Q: The target is a DUF2442 domain-containing protein from Bacillales, and the binder is an antibody Fv.

Target sequence: MRITSVIPTRNFKLLLVFDMQEYRIVDIRKFLKDDSGLLAEVRDDLELFLQVTLDDIAGTVCWPNGVDFEPALLYQECMDVDFP

Starting design: VH: EVQLVESGPALVKPTQTLTLTCSFSGFSLSSGDVALSWIRQPPGKALEWLALIYSYGGKDYITYSSSLKTRLTISKDTSKSQVVLTMTNMDPVDTATYYCARSFGPSPLSRFGFDLWGRGTLVTVSS VL: QPVLTQPPSASGTPGQRVTISCSGSSSNKEIRVVSWYQQVPGTAPKLLIYGASNRPSGVPDRFSGSKSATSASLAISGLQSEDEADYYCAAKLRRDSFDLVFGGGTKLTVL

Co-folded model of the target and the binder:
């Protein structure tokens, strides 16, 4: 399973496209509510959060502070979004 | 020419602080697609990663090996094209060849490949 | 501390295919961002594979890498006498720490 596109929002959500063209939204504040350290930086710092990038070698998203996630974990936490 | 050169003392007494300098040329740390690490290797033993520094979006990002982080400080001096590692409270088990290594890639994850290494500098810790 | 496990040694004859494994521990099974290095004694390591399966320019295509969620493998096909060296894997074992871990190394002997 691979992430093929990411768009961050200013309210700490990720718009994700997975292989097979499945679309998901992850609320990072909810996903990381009980975390600390570098994970909490991604949850709490908008400037850092907006610097998320797609690593197309790893097939996932990452931040400049070194945080990444397994695509399947983000897929399981997402809300489904149907597009027309 | 792209180069990394390590420098520092060959001999350090136990409890002293080690300071190592990596001088680099032919690339910039400010581009956001490179990082510098320190990696050590005790004689006849495995490689051990120590610390990493890179710049992204006008900020510096620094990471230390969790087992050694209380003893390590890494910094850069952009005016001199140098990265400096300081390691406190040296012990004979810290005797090793210390390498400076560059990683290059489009993201923090892709930068874990060390594509350029210095020749290393041997540091012996002995009374 | 997280550990990456490699066999301490491997061997083959010229022309054979040899594989070297790299795996996480029972407490840190998943591995990410795998790279492989060749080290000839007395020299600095050389990058062979990054991102689990990508070869940098100048590395022969007889070196290849692969990965599952918990393990990685370096394969050397068409083994040559100059391939006799130490081989190290490295990986990221945690999502919330930048700790890069090297494996213990594998001494490859060409018979």
């Amino acid at each position: 399973m691979r992430i093929t596109s990411v768009i961050p929002t200013r309210n700490f959500k990720l718009l994700l496209v997975f292989d097979m063209q499945e679309y998901r939204i992850v609320d990072i504040r909810k996903f990381l509510k009980d975390d600390s350290g570098l994970l909490a930086e991604v949850r709490d710092d908008l400037e850092l959060f907006l610097q998320v990038t797609l690593d197309d070698i790893a097939g996932t998203v990452c931040w400049p502070n070194g945080v990444d996630f397994e695509p399947a974990l983000l897929y399981q936490e997402c809300m489904d979004v149907d597009f027309p | 020419e792209v180069q990394l050169v390590e420098s520092g003392p060959a001999l350090v007494k136990p409890t002293q602080t080690l300071t190592l300098t990596c001088s680099f040329s032919g690339f910039s740390l400010s581009s956001g697609d490179v990082a510098l690490s320190w990696i050590r290797q005790p004689p006849g033993k495995a490689l051990e990663w120590l610390a990493l520094i890179y710049s992204y979006g006008g900020k510096d990002y620094i990471t230390y090996s969790s087992s050694l982080k209380t003893r390590l400080t890494i910094s850069k001096d952009t005016s001199k094209s140098q990265v400096v590692l300081t390691m406190t409270n040296m012990d004979p088990v810290d005797t090793a060849t210390y390498y400076c290594a560059r990683s290059f890639g489009p993201s923090p994850l892709s930068r874990f490949g060390f594509d350029l290494w210095g020749r290393g500098t041997l540091v012996t810790v002995s009374s | 501390q997280p550990v990456l496990t490699q066999p301490p040694s491997a061997s083959g004859t010229p022309g054979q295919r040899v594989t070297i494994s790299c795996s996480g521990s029972s407490s840190n099974k998943e591995i990410r961002v795998v790279s492989w290095y060749q080290q000839v004694p007395g020299t600095a390591p050389k990058l062979l594979i990054y991102g689990a399966s990508n070869r940098p320019s100048g590395v022969p295509d007889r070196f290849s890498g692969s990965k599952s969620a918990t393990s990685a493998s370096l394969a050397i096909s068409g083994l040559q006498s100059e391939d006799e060296a130490d081989y190290y894997c490295a990986a990221k074992l945690r999502r919330d720490s930048f700790d890069l871990v090297f494996g213990g190394g594998t001494k490859l002997t060409v018979l």

How does this design sit?

A: All structures and changes in binding here are computed, not measured. Numbering runs sequentially along each chain.

In heavy-chain CDR-H2, Tyr54, Tyr56 and Tyr61 gather around the target's Pro64, with Tyr54 hydrogen-bonding to its backbone. In CDR-H3, Ser107 and Ser110 hydrogen-bond to the target's Asp55, while Leu109 lies against its Asp55, Cys62 and Asp68. Light-chain Arg32 and Lys92 form salt bridges with that same Asp68, and CDR-L3 reaches the target's Leu39, Gly66 and Phe69.

Q: Would heavy-chain S107K be expected to raise or lower binding?

A: Lower it, most likely. Ser107 hydrogen-bonds to the target's Asp55, whereas the lysine variant cannot be placed reliably. A positive charge might seem to suit aspartate, but lysine is probably too long to replace a small hydroxyl at such close range.

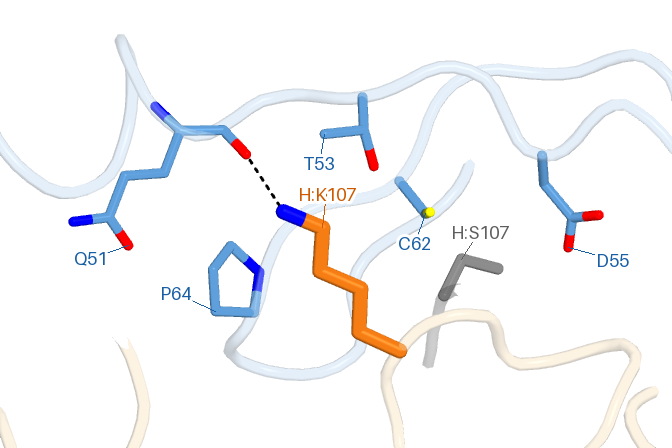
Heavy-chain S107K near the target's Asp55 and Cys62, with the old side chain gray, the new one orange and target residues blue. Only one of the repeated predictions is pictured each time, with dashes for its possible hydrogen bonds; the discussion ignores those that don't recur across predictions.

Q: Would you expect heavy-chain L109I + S110P + light-chain E30D to destabilise the complex?

A: No, its stability likely stays about the same. The pose shifts, and CDR-H3 position 109 trades the target's Asp55 and Cys62 for Gly66. Proline gives up Ser110's hydrogen bonds, and light-chain Lys92 loses its salt bridge. Possibly in compensation, light-chain residue 30 no longer sits near the like-charged target Glu70, and heavy-chain Tyr61 gains a hydrogen bond to the target's Gln51. The starting design stays.

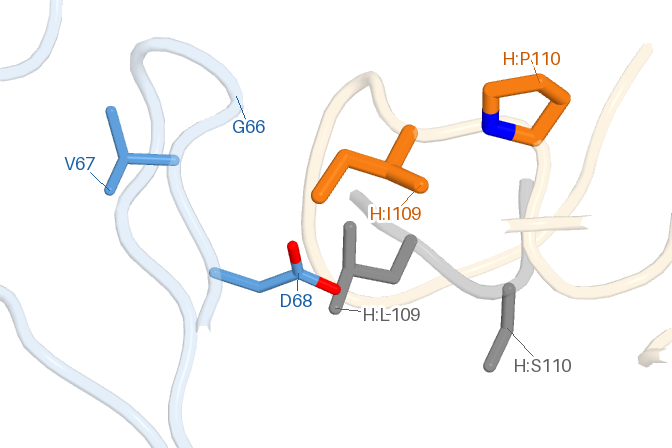
Heavy-chain L109I + S110P near the target's Gly66 and Asp68, with the old binder laid onto the new pose.

Q: If we swap in heavy-chain Y56V + Y61N + S107T, is the binder expected to hold on any differently?

A: Yes, it is predicted to hold less well. Two rings that cover the target's Pro64 give way to smaller side chains, and the serine at its Asp55 gains a methyl group. No dependable pose emerges, so the cost cannot be assigned to one mutation.

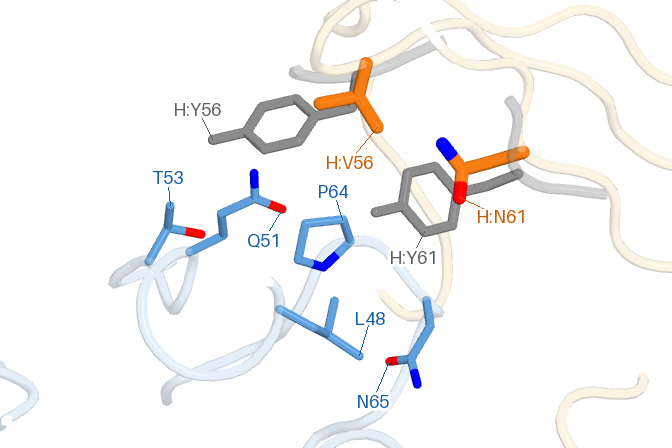
Heavy-chain Y56V + Y61N near the target's Gln51, Pro64 and Asn65, laid onto the earlier pose.

Q: Where does light-chain R32K stand relative to the best design so far?

A: About level in predicted binding, so it is not kept. Arg32, in CDR-L1, forms a salt bridge with the target's Asp68, while lysine only grazes the stretch from Asp68 to Pro71. Keeping a positive charge near this acidic patch may be enough.

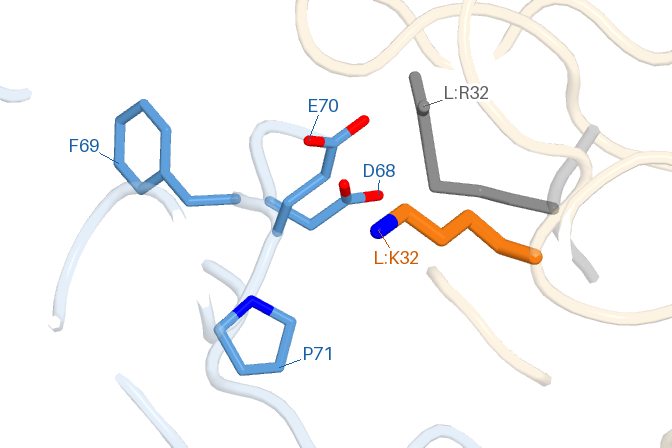
Light-chain R32K beside the target's Asp68 and Glu70.

Q: Rank heavy-chain Y56F + L109F + light-chain G51A against the best design so far: which is predicted to bind more strongly?

A: The prediction favors the best design so far. Heavy-chain Tyr56 loses its hydroxyl beside the target's Gln51, Leu109 becomes a bulky ring, and light-chain Gly51, with no steady contact, gains a methyl. Crowding at 109 is plausible, but the variant's placement is too uncertain to tell.

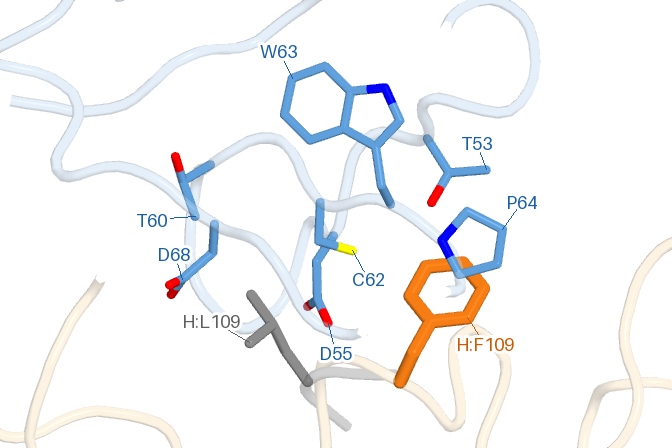
Heavy-chain L109F near the target's Asp55, Cys62 and Asp68, laid onto the earlier pose.

Q: Is heavy-chain G57D + light-chain A52S + F98L expected to be worse at binding?

A: No, it is predicted to be better, and becomes the best design so far. In CDR-H2, Asp57 hydrogen-bonds to the target's Gln51, which glycine only brushed, despite lying near the target's negative Glu47. In CDR-L3, Leu98 keeps phenylalanine's contact with the target's Gly66 and adds Asn65. Light-chain position 52 makes no steady contact either way. The new contacts may both help, but no mutation is tested alone.

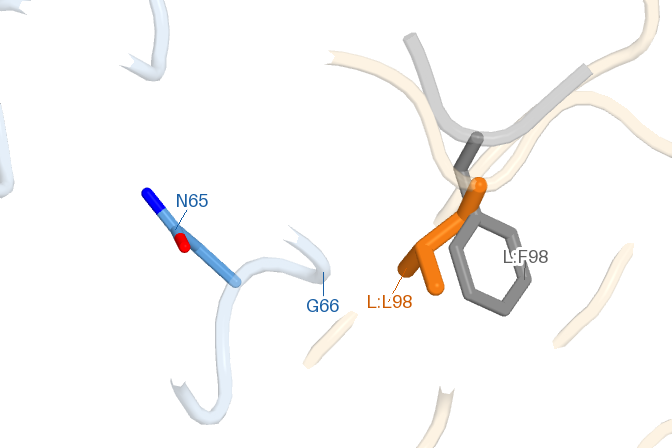
Light-chain F98L beside the target's Asn65 and Gly66.

Q: Would light-chain D99E be expected to raise or lower binding?

A: Raise it, most likely, and it is carried forward. Neither acid at this CDR-L3 position touches the target steadily, so the effect is presumably indirect. Nearby, light-chain Arg95 gains a salt bridge to the target's Asp35, while CDR-H3 gains one contact and sheds others. The contacts do not settle the cause.

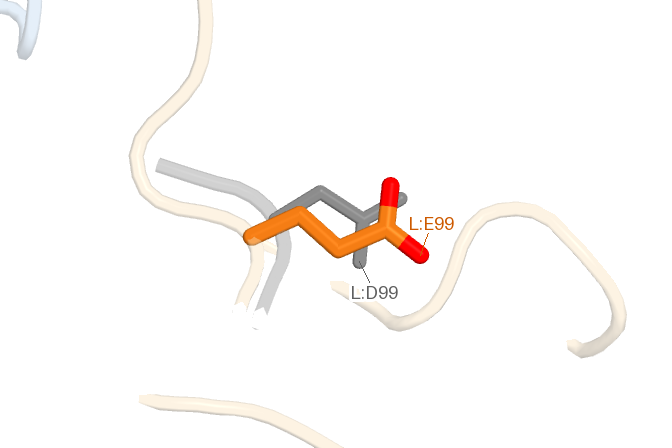
Light-chain D99E, with no target residue close enough to be drawn.

Q: Would you expect heavy-chain S107K + S110D + light-chain D96L to destabilise the complex?

A: Yes, likely by a large margin. Both serines that hydrogen-bond to the target's Asp55 are replaced, one by a potentially repelling acid, and light-chain Asp96 changes beside the target's Leu39. No reliable pose is found. S107K is already unfavorable alone, but the others' share is unknown.

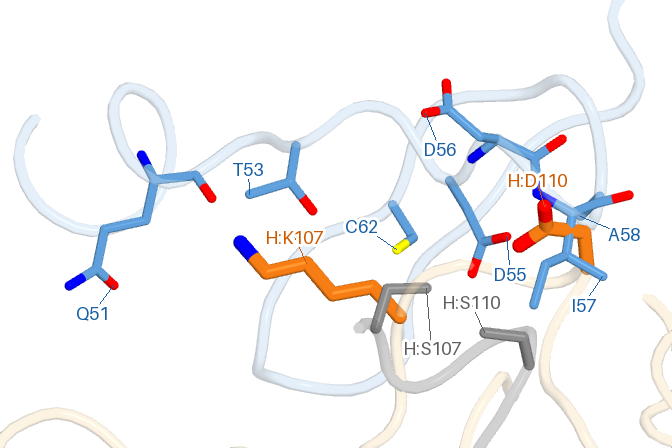
Heavy-chain S107K + S110D near the target's Asp55 and Ile57, laid onto the earlier pose.

Q: With light-chain R32P + V33P + G51Q, is the binder expected to hold on any differently?

A: Yes, its predicted hold is far weaker. Arg32 by now bridges to the target's Asp68 and Glu70, and proline keeps neither link. Position 33 still just skims the target's Ala58, and Gln51 settles against its Ile57. Heavy-chain Ser110 also loses its hydrogen bonds. Lost charge and a CDR-L1 reshaped by adjacent prolines could both contribute.

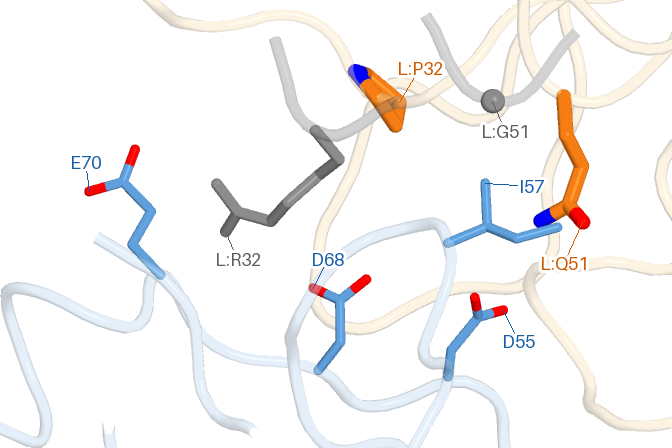
Light-chain R32P + G51Q near the target's Ile57, Asp68 and Glu70.

Q: Where does heavy-chain Y54K stand against the best design so far?

A: Far behind in predicted binding. Tyr54 rests its ring on the target's Pro64 and hydrogen-bonds to its backbone, whereas lysine hardly reaches it. The pose shifts, and heavy-chain Ser107 leaves the target's Asp55. This single mutation suggests that the tyrosine anchors more than its own patch.

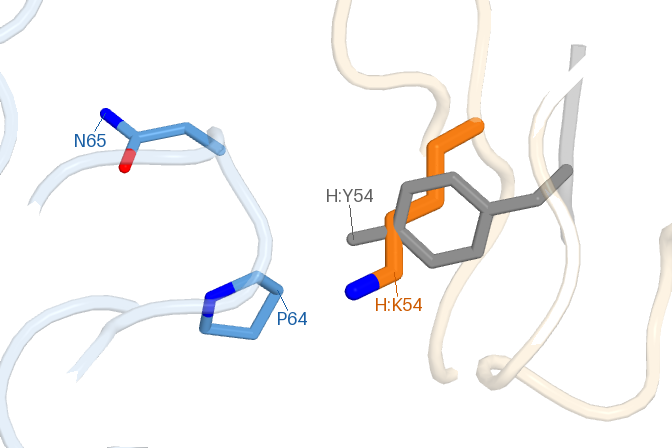
Heavy-chain Y54K beside the target's Pro64 and Asn65.

Q: Which is predicted to bind more strongly, heavy-chain Y56T + D57Y + S107N or the best design so far?

A: The best design so far appears much stronger in the prediction. Thr56 keeps the target's Pro64 but loses its Gln51, and Tyr57 drops aspartate's hydrogen bond to that glutamine. Asn107 only brushes the target's Asp55. Even unchanged heavy-chain Tyr54 loses its backbone hydrogen bond, so the damage seems spread across both loops.

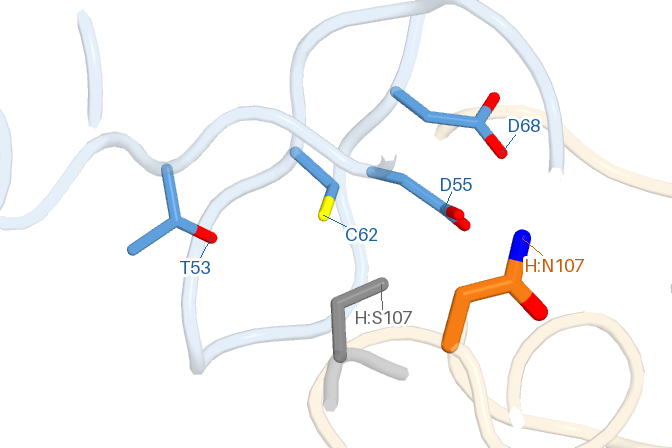
Heavy-chain S107N near the target's Asp55 and Cys62.

Q: Is light-chain D96Y expected to be worse at binding?

A: Yes, far worse in the prediction. Both side chains lie against the target's Leu39, but with tyrosine, light-chain Arg95 loses its salt bridge and Leu98 loses the target's Asn65. Aspartate may help hold CDR-L3 in shape, which a greasier partner for leucine would not make up for.

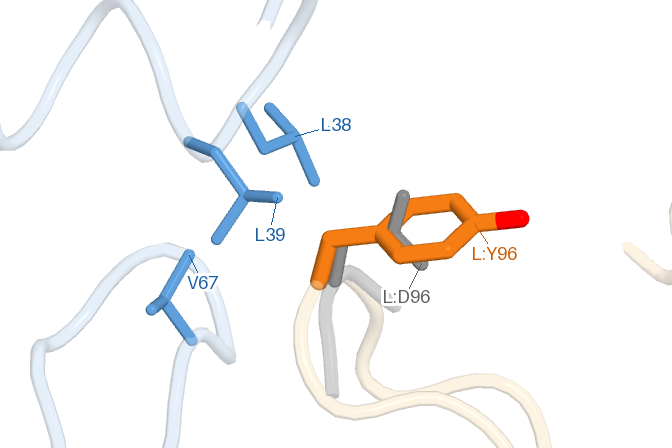
Light-chain D96Y near the target's Leu38 and Leu39.

Q: Would heavy-chain L109F + light-chain Y50H + D96S be expected to raise or lower binding?

A: Most likely lower it a great deal. Leu109 fits against the target's Asp55, Ala58, Cys62 and Asp68, while phenylalanine only grazes Asp55 and Cys62, suggesting a poor fit for the ring. Light-chain framework position 50 loses a faint touch on the target's Ile57. Ser96 still meets the target's Leu39, but light-chain Arg95 again loses its salt bridge. The mutations' effects cannot be separated.

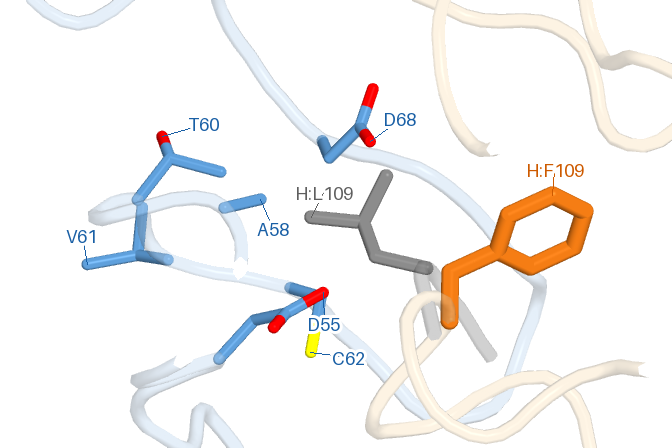
Heavy-chain L109F among the target's Asp55, Ala58, Cys62 and Asp68.

Q: Would you expect heavy-chain L109V to destabilise the complex?

A: No, the complex is likely stabilised, and this becomes the best design so far. Valine keeps all of leucine's partners, and its smaller size may let CDR-H3 settle closer: heavy-chain Pro106 gains the target's Ile57, and Ser107 and Pro108 gain its Cys62. Heavy-chain Ser110's backbone hydrogen bond and light-chain Arg95's salt bridge are lost, so neither seems essential.

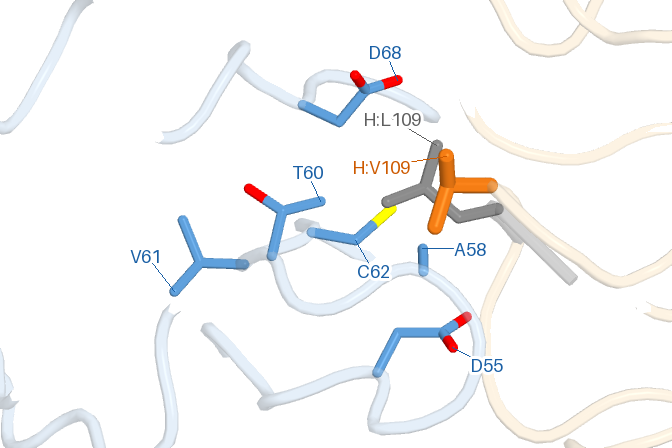
Heavy-chain L109V among the target's Asp55, Ala58, Cys62 and Asp68.

Q: With heavy-chain S110L + light-chain S97H + L98I, is the binder expected to hold on any differently?

A: Yes, it is predicted to lose much of its hold. Leu110 keeps neither serine's hydrogen bond to the target's Asp55 nor its contact with Ile57. Heavy-chain Ser107 also leaves that aspartate, although Arg111 gains a salt bridge to it. Light-chain His97 stays marginal and Ile98 keeps leucine's partners. Suspicion falls on CDR-H3, though S110P was tolerated in another combination and pose.

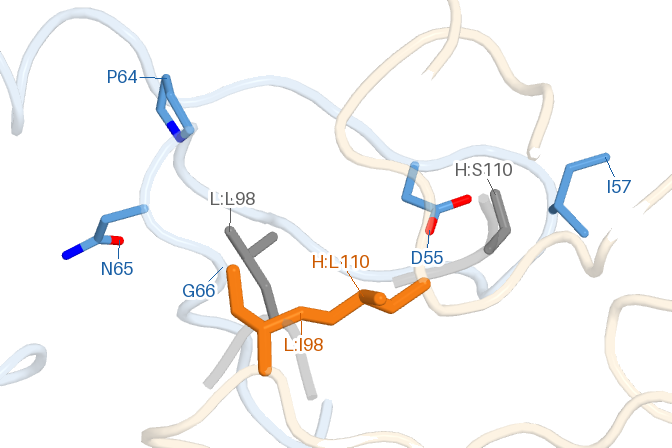
Light-chain L98I + heavy-chain S110L near the target's Asp55, Ile57, Asn65 and Gly66.

Q: Which design is best overall?

A: The one carrying heavy-chain G57D + L109V + light-chain A52S + F98L + D99E. It is predicted to bind far better than the start, with moderate confidence in its interface.

Final design: VH: EVQLVESGPALVKPTQTLTLTCSFSGFSLSSGDVALSWIRQPPGKALEWLALIYSYDGKDYITYSSSLKTRLTISKDTSKSQVVLTMTNMDPVDTATYYCARSFGPSPVSRFGFDLWGRGTLVTVSS VL: QPVLTQPPSASGTPGQRVTISCSGSSSNKEIRVVSWYQQVPGTAPKLLIYGSSNRPSGVPDRFSGSKSATSASLAISGLQSEDEADYYCAAKLRRDSLELVFGGGTKLTVL

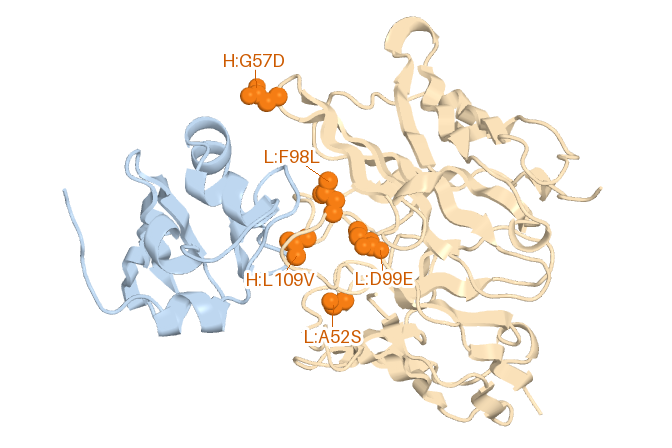
The whole final complex, with the target pale blue, the binder pale orange and side chains that differ from the start as orange spheres.

Q: What does this target want from a binder?

A: The predictions favor tyrosines around the target's Pro64, most clearly heavy-chain Tyr54 with its backbone hydrogen bond. At the target's Asp55 they favor small hydroxyls, especially heavy-chain Ser107, and beside its Cys62 a compact hydrophobic residue, with valine preferred at heavy-chain 109. The acidic Asp68 and Glu70 of the target suit positive partners such as light-chain Arg32 and Lys92.

They also favor keeping light-chain Asp96 and adding Glu99, which seems to act indirectly. Heavy-chain Asp57 at the target's Gln51 and light-chain Leu98 at its Asn65 and Gly66 are supported only as part of a group.

The clearest things to avoid are lysine at heavy-chain 54 or 107 and tyrosine at light-chain 96. On evidence from combinations alone, the predictions also disfavor phenylalanine at heavy-chain 109, smaller replacements for the CDR-H2 tyrosines, and prolines at light-chain 32 and 33.